# Tuning a minibinder against Salmonella ZapA

ZapA is a bacterial cell division protein that helps organize the FtsZ ring, and the version studied here came from Salmonella enterica. The binding site was a largely helical surface with a mix of hydrophobic, polar and charged side chains.

Target sequence: MPKFKALDNDSQMCSGDNVLFFDKDASPCDLFDCASYRVEAVAKLHTELSLIYNDKINNKPVSEVTSLLLSDAVSMFRMASANSKELEEARKEIDQYKKTIAMLSRAAAGEHDDSTTEGE

The starting binder, 67 residues in three helices: SREEERFRALADLAEELREAIRLYDESGDEDAAERVRSVMRRFFRIMSGGNGEATREALRFAASFPR

Here is the predicted structure of the unmutated complex.
């Protein structure tokens, strides 16, 4: 099973096979960091352009770069959300197994205790 | 979970931000600019947990957009 997920069509900018992928099994923290870095880069870019220019910036190239970075950030945040959900479901399963083991241990201890106590 | 919901909210806001910036670049309308500022403010408050230098930088961007 591949461990990579294709970035959105907007990031590929091609009609053929996908070229750009990211690690879909990365931790939610790593995915968050990568996505946040891209949004912060967009924020810094627009802040710097606003400090240099008093007028409307030539928006098309800036808009295109912004769109690429945010498309990728959306993909990574969505994967972080999905991976966080899977981790929570796994934790719930482990907790259920722990409860089952505890019940079986008490039952086994009760059978031994009953046998010992009834030493008639 | 709180983290799943937080990441989902960030994804939704990043998508809204991308679309809001695209629409502003096409129209130049003040209503579109205000939408960008609003989405950016919400996004960075969630991303940073409401604190930190990254939050301050993002809020400065939202206040200065479209410059």
């Amino acid at each position: 099973m591949p461990k990579f997920k294709a970035l959105d069509n907007d990031s590929q900018m091609c009609s053929g096979d996908n070229v750009l992928f990211f690690d879909k099994d990365a931790s939610p923290c790593d995915l968050f960091d990568c996505a946040s870095y891209r949004v912060e880069a967009v924020a810094k870019l627009h802040t710097e352009l606003s400090l240099i220019y008093n007028d409307k910036i030539n928006n098309k190239p800036v808009s295109e770069v912004t769109s690429l970075l945010l498309s990728d950030a959306v993909s990574m945040f969505r994967m972080a959300s999905a991976n966080s959900k899977e981790l929570e479901e796994a934790r719930k399963e482990i907790d259920q197994y722990k409860k089952t083991i505890a019940m079986l241990s008490r039952a086994a201890a009760g059978e031994h205790d009953d046998s010992t106590t009834e030493g008639e | 979970s709180r983290e799943e919901e937080r990441f989902r909210a960030l994804a939704d806001l990043a998508e809204e931000l991308r679309e809001a910036i695209r629409l502003y670049d096409e129209s130049g309308d003040e209503d579109a600019a205000e939408r960008v500022r609003s989405v950016m403010r919400r996004f960075f408050r969630i991303m940073s947990g409401g604190n930190g230098e990254a939050t301050r930088e993002a809020l400065r961007f939202a206040a200065s957009f479209p410059r």

The structures and binding effects described here were all predicted by computation, and none was measured. In each round, a script made one or two mutations to the best binder so far, called the reference. Mutated residues always belong to the binder.

## Round 1: Lysine in place of Glu4

Glu4, in the first helix, made a backbone hydrogen bond to ZapA's Ser81, rested against its Lys85 and lay near its like-charged Glu88. The predicted effect of lysine on binding was strongly unfavorable. The mutant could not be placed reliably on the target. Although lysine might have complemented Glu88, repulsion from Lys85 may have mattered more.

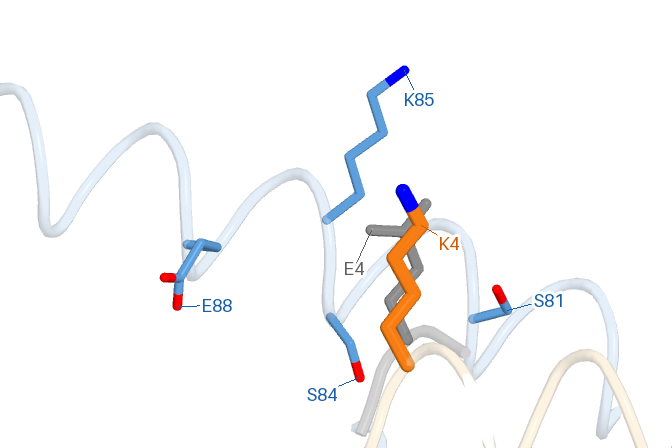
Lysine (orange) in place of Glu4 (gray), with ZapA's Ser81, Ser84, Lys85 and Glu88 in blue. Throughout, dashed lines are the polar contacts of just the one model drawn; the text follows the consensus of the predictions, so the two can differ.

## Round 2: Tyrosine in place of Glu4, methionine in place of Leu10

Glu4 changed again, together with Leu10, which lay against ZapA's Phe32 and Phe77. The pair was predicted to impair binding and was dropped. Tyrosine kept the backbone hydrogen bond and leaned on the target's Ser81, Ser84 and Lys85, while methionine reached both phenylalanines. Elsewhere, binder Ala14 gained packing and Ser1 lost some. These contacts did not clearly explain the decline.

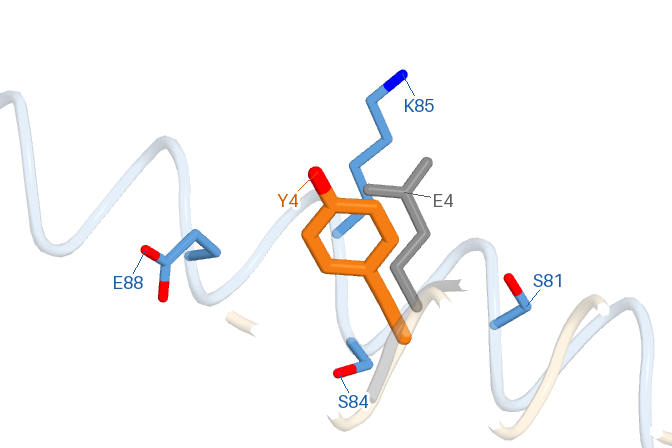
Tyrosine in place of Glu4, near ZapA's Ser81, Ser84, Lys85 and Glu88.

## Round 3: Proline in place of Ala14, lysine in place of Glu57

Ala14, midway along the first helix, grazed ZapA's Leu70, Val74 and Phe77, while Glu57 in the third helix just reached its Lys44. The prediction classed this mutant as strongly affinity-reducing. No dependable bound arrangement emerged. Proline was the likelier culprit, since it lacks the backbone amide hydrogen that a helix needs.

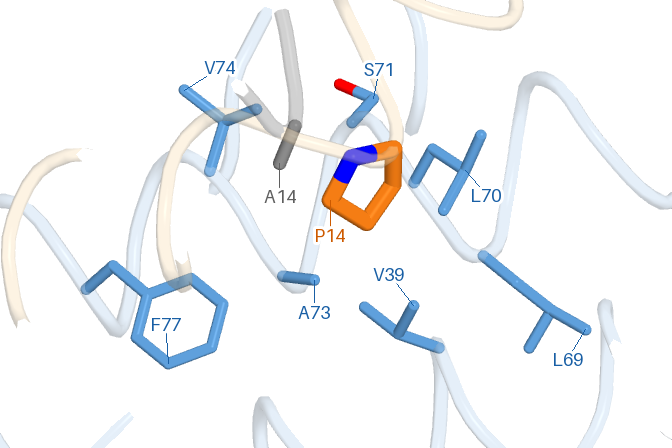
Proline in place of Ala14, overlaid on the earlier pose near ZapA's Leu70, Val74 and Phe77.

## Round 4: Lysine in place of Ala11, asparagine in place of Leu17

In the first helix, Ala11 nestled against ZapA's Phe77 and Arg78, and Leu17 against its Leu70. Checked in silico, the pair looked like a large downgrade and gave no convincing complex. Either mutation could have been responsible: lysine brought bulk and positive charge toward Arg78, and asparagine put a polar group at a hydrophobic contact.

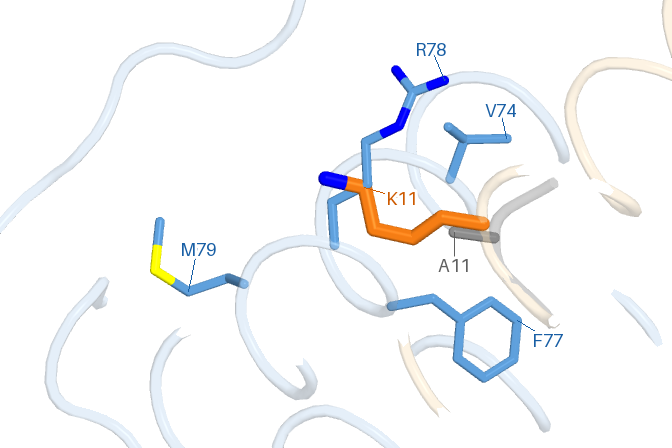
Lysine in place of Ala11, overlaid on the earlier pose near ZapA's Val74, Phe77 and Arg78.

## Round 5: Lysine in place of Glu57

Glu57, with its glancing contact to ZapA's Lys44, now changed alone. The computed effect on binding was about nil, and the reference stayed. Lysine found no lasting partner on the target, which suggested a peripheral position and pointed to proline as the problem in round 3.

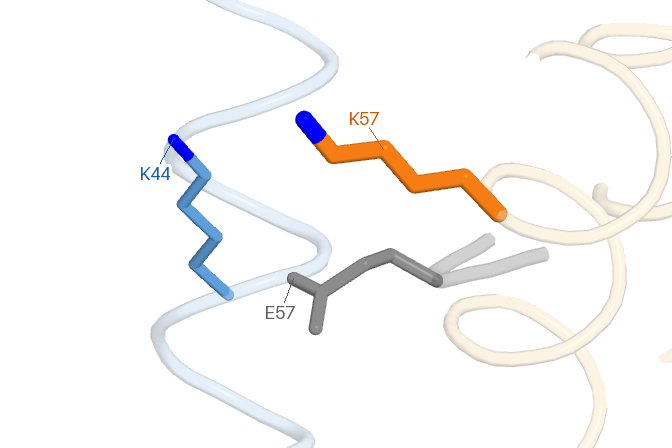
Lysine in place of Glu57, near ZapA's Lys44.

## Round 6: Tryptophan in place of Phe43

Phe43, in the second helix, touched ZapA's Val39 and Phe77. By the model's estimate, tryptophan impaired binding. The larger ring kept Val39 but traded Phe77 for the target's Glu40. Binder Ala14 gained contact with Phe77, but Phe44 lost ZapA's Glu40 and Ala43, and Met47 lost its Ser36. The extra bulk seemed to unsettle its neighbors' packing.

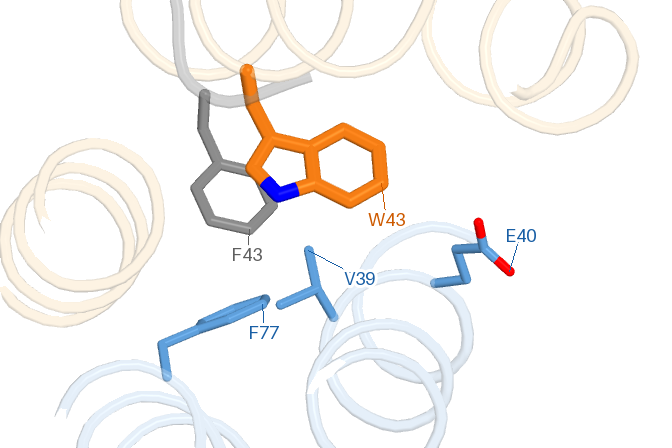
Tryptophan in place of Phe43, with ZapA's Val39, Glu40 and Phe77.

## Round 7: Phenylalanine in place of Leu10, isoleucine in place of Met47

Leu10 met ZapA's Phe32 and Phe77, while Met47 in the second helix stretched across its Phe32, Ser36 and Glu40. This mutant was predicted to be strongly affinity-reducing. Phenylalanine retained both aromatic partners, but isoleucine only skimmed Phe32 and Ser36. Its shorter, branched chain probably lacked methionine's reach, though neither mutation was tried alone.

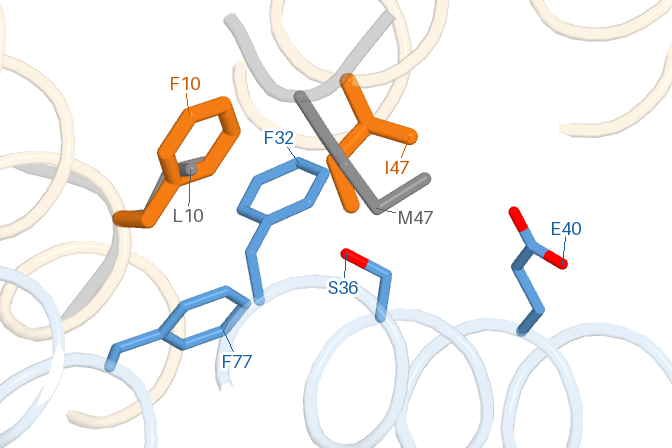
Phenylalanine in place of Leu10 and isoleucine in place of Met47, with ZapA's Phe32, Ser36, Glu40 and Phe77.

## Round 8: Valine in place of Leu17

Valine shortened the side chain facing ZapA's Leu70 while keeping it hydrophobic. In silico, this looked like a major downgrade, with no trustworthy placement of the binder. Hydrophobicity alone was apparently insufficient, and leucine's length, shape or greater preference for helices may have counted.

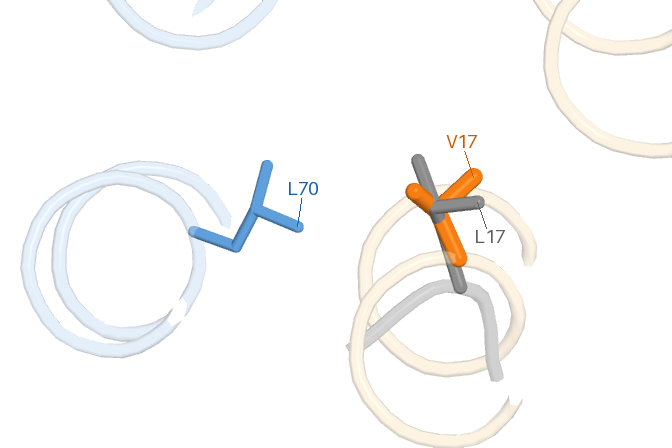
Valine in place of Leu17, beside ZapA's Leu70.

## Round 9: Arginine in place of Glu4, phenylalanine in place of Leu17

Glu4 lay by ZapA's Ser81 and Lys85, and Leu17 by its Leu70. The modelled effect of replacing both was very unfavorable, and the binding geometry became uncertain. Arginine may have repeated the charge problem of round 1, and phenylalanine may have fitted leucine's space poorly.

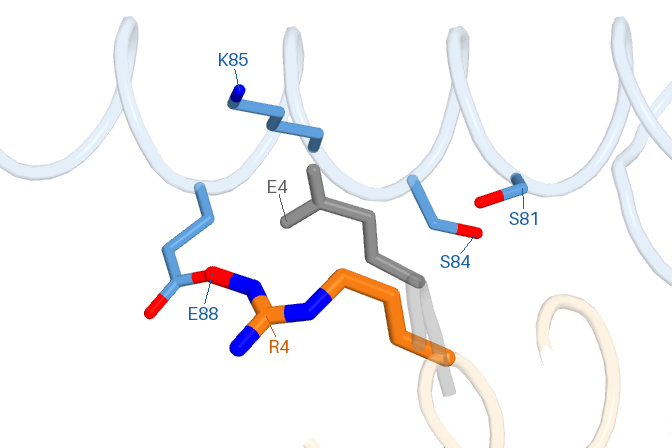
Arginine in place of Glu4, near ZapA's Ser81, Ser84, Lys85 and Glu88.

## Round 10: Alanine in place of Ser64

Ser64, at the end of the third helix, made only faint contact with ZapA's Ser50. Alanine was predicted to improve binding, and this mutant became the reference. Its methyl group settled against the target's Thr47. The gain plausibly came from swapping a hydroxyl for a small nonpolar contact, perhaps helped by alanine's tendency to stabilize helices.

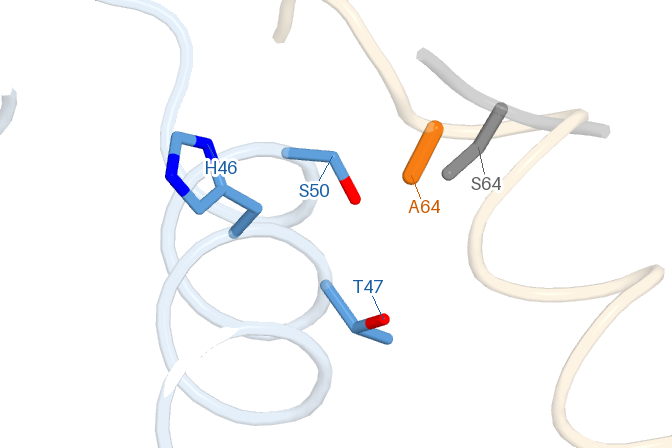
Alanine in place of Ser64, with ZapA's His46, Thr47 and Ser50.

## Round 11: Valine in place of Leu17, tyrosine in place of Arg18

Both old residues touched ZapA's Leu70. Arg18 also formed a salt bridge with the target's Asp10, hydrogen-bonded to its Ser67 and rested on its Ser71. The prediction put this mutant in the strongly affinity-reducing class, without a reliable complex. Valine had already been damaging alone, so any further cost of losing arginine's charge could not be separated out.

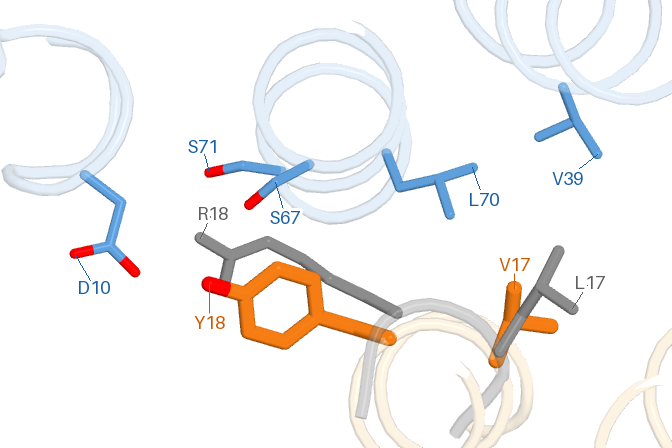
Tyrosine in place of Arg18 and valine in place of Leu17, overlaid on the earlier pose near ZapA's Asp10, Ser67, Leu70 and Ser71.

## Round 12: Lysine in place of Glu15, alanine in place of Arg18

These first-helix residues both made salt bridges, Glu15 to ZapA's Arg78 and Arg18 to its Asp10. Checked computationally, the pair looked like a downgrade. Lysine hardly reached the target's Val74 and Arg78, and alanine kept only Leu70. Losing both charge pairs was the likely cause.

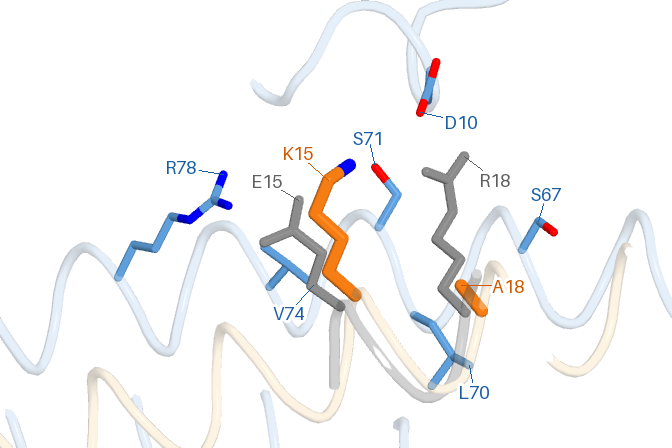
Alanine in place of Arg18 and lysine in place of Glu15, with ZapA's Asp10, Leu70, Val74 and Arg78.

## Round 13: Alanine in place of Glu4, lysine in place of Arg18

Glu4 still contacted ZapA's Ser81 and Lys85, while Arg18 engaged its Asp10, Ser67, Leu70 and Ser71. The predicted effect on binding was favorable, so both mutations joined Ala64 in the reference.

Alanine preserved the backbone hydrogen bond and fitted against both Ser81 and Lys85. Lysine kept the Asp10 salt bridge, lay along Ser67 and Leu70, and hydrogen-bonded to Ser71 instead of Ser67. A compact, helix-friendly residue at position 4 or a better-placed charge at position 18 could have helped, but neither was isolated.

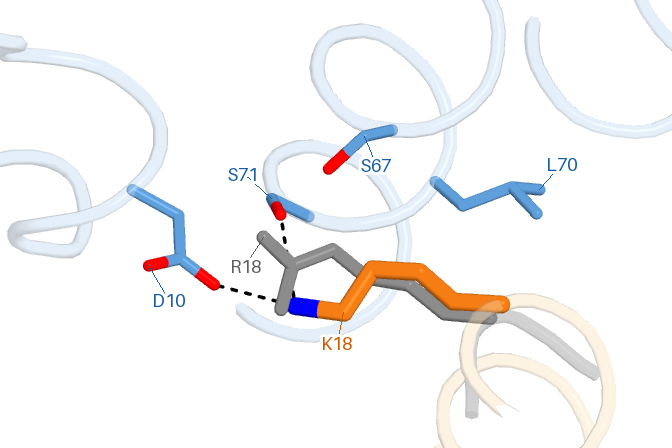
Lysine in place of Arg18, with ZapA's Asp10, Ser67, Leu70 and Ser71.

## Round 14: Phenylalanine in place of Ala62, isoleucine in place of Phe65

Ala62, in the third helix, had no stable target contact, and Phe65 in the following loop by now only brushed ZapA's His46. The pair was expected to impair binding severely. The new phenylalanine reached the target's Ala43, while isoleucine found no partner. Binder Phe61 lost Ala43 and His46, and Glu15 lost its salt bridge. The added ring may have competed with Phe61.

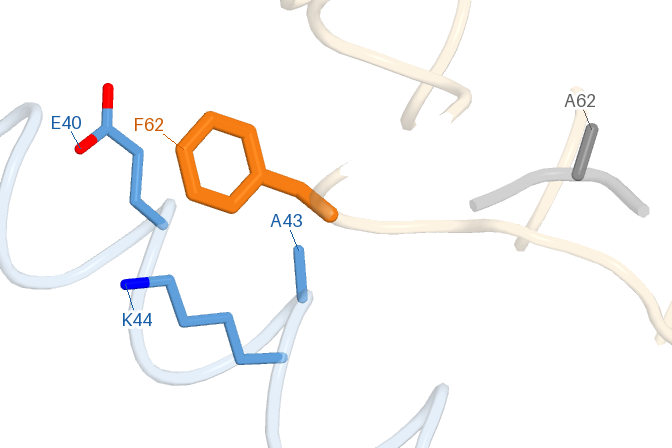
Phenylalanine in place of Ala62, with the old binder overlaid on the new pose near ZapA's Glu40, Ala43 and Lys44.

## Round 15: Isoleucine in place of Phe65

Phe65, lightly touching ZapA's His46, changed by itself. The computed classification was strongly affinity-reducing. Isoleucine made no persistent target contact, and binder Phe61 again lost His46. Phe65 may therefore have worked indirectly, holding the neighboring ring in position.

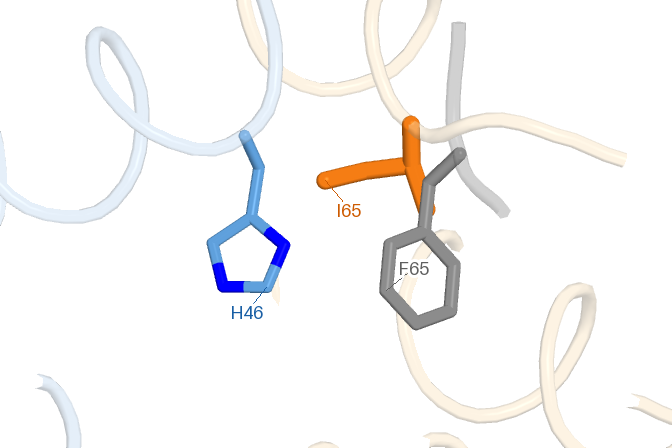
Isoleucine in place of Phe65, near ZapA's His46.

## Round 16: Phenylalanine in place of Ala62

Ala62, which had no regular partner on ZapA, also changed alone. In silico, it looked like a steep downgrade. The ring gained no lasting target contact, and binder Phe61 came away from the target's His46. Bulk here perhaps shifted the third helix. Each half of round 14 was thus costly on its own.

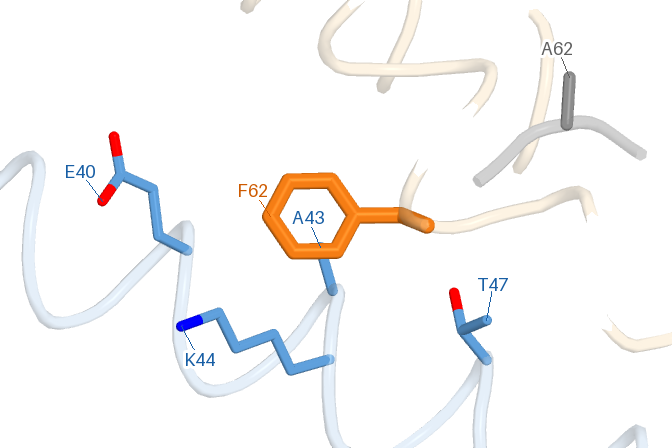
Phenylalanine in place of Ala62, with the old binder overlaid on the new pose near ZapA's Glu40, Ala43, Lys44 and Thr47.

## Round 17: Glutamate in place of Phe61

Phe61 linked the third helix to ZapA's Ala43 and His46. Glutamate's predicted effect on binding was highly unfavorable. It lost both contacts and merely grazed the target's Thr47. A carboxylate, which is costly to remove from water, was presumably a poor substitute for a broad nonpolar ring.

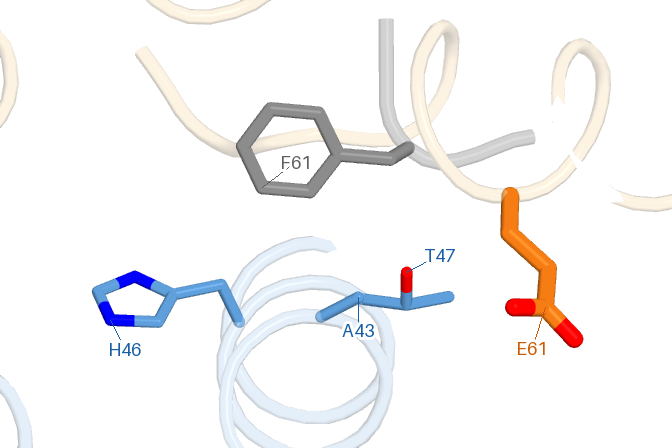
Glutamate in place of Phe61, with ZapA's Ala43, His46 and Thr47.

## Round 18: Glutamate in place of Phe61, phenylalanine in place of Ala62

This pair removed the ring facing ZapA's Ala43 and His46 and put one at the next, previously unengaged position. According to the model, it greatly impaired binding. Phe62 met the target's Ala43 and Lys44 and made a backbone hydrogen bond to Thr47, while Glu61 went unpartnered. Binder Tyr24 and Asp25 gained packing, but Glu15 lost its salt bridge and Met47 lost ZapA's Ser36. Such distant changes suggested that the whole binder had shifted.

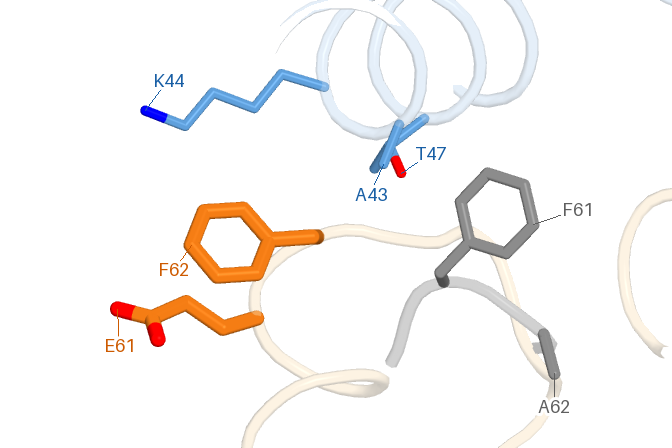
Phenylalanine in place of Ala62 and glutamate in place of Phe61, with the old binder overlaid on the new pose near ZapA's Ala43, Lys44 and Thr47.

## Round 19: Glycine in place of Ala11, tyrosine in place of Met47

Ala11 sat against ZapA's Phe77 and Arg78, and Met47 against its Phe32, Ser36 and Glu40. The prediction classed the mutant as affinity-reducing, and it was set aside. Tyrosine kept methionine's partners and added a hydrogen bond to Glu40, while binder Asp12 gained a salt bridge to Arg78. Glycine, however, scarcely touched the target. Its lost packing and greater flexibility may have outweighed those gains, although tyrosine could also have contributed.

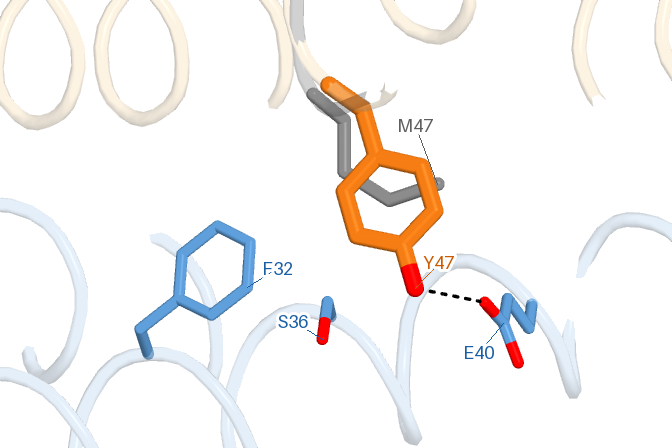
Tyrosine in place of Met47, with ZapA's Phe32, Ser36 and Glu40.

## The resulting binder

The best design was the reference from round 13, with alanine in place of Glu4, lysine in place of Arg18 and alanine in place of Ser64. It was predicted to be a far better binder than the starting design, and its interface was modelled with confidence.

Final sequence: SREAERFRALADLAEELKEAIRLYDESGDEDAAERVRSVMRRFFRIMSGGNGEATREALRFAAAFPR

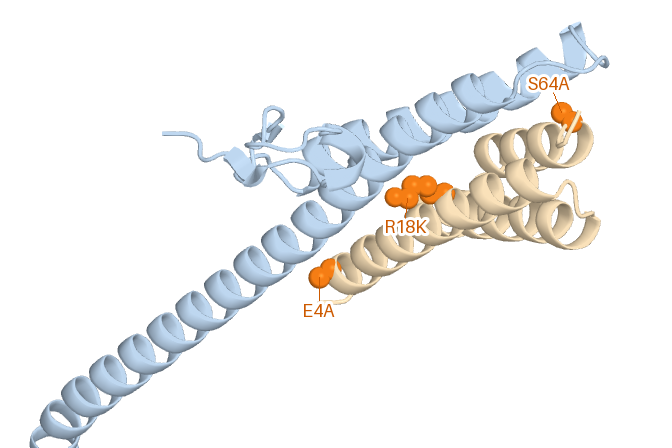
The final complex, with ZapA in pale blue, the binder in pale orange and the mutated side chains as orange spheres.

## What ZapA wants from a binder

The predictions favored a closely fitted hydrophobic center. Binder Phe7, Leu10, Ala11, Phe43 and Met47 covered the region around ZapA's Phe32 and Phe77, while Leu17 met its Leu70. Every mutant lacking Leu17 fared far worse. In the third helix, the models favored aromatic Phe61 against the target's Ala43 and His46, and a small Ala64 against its Thr47. Binder Ala62 and Phe65 appeared to support that arrangement despite little direct contact.

Around this center, the predictions favored complementary charges, with Glu15 facing ZapA's Arg78 and a positive residue at position 18 facing its Asp10. The best combination had lysine there and alanine at position 4. The computed outcomes argued against positive charge at position 4, proline within the first helix, extra bulk at positions 43 and 62, and replacing the rings at 61 and 65. They also warned against judging a mutation by its new contacts alone, since these often came at the expense of existing ones.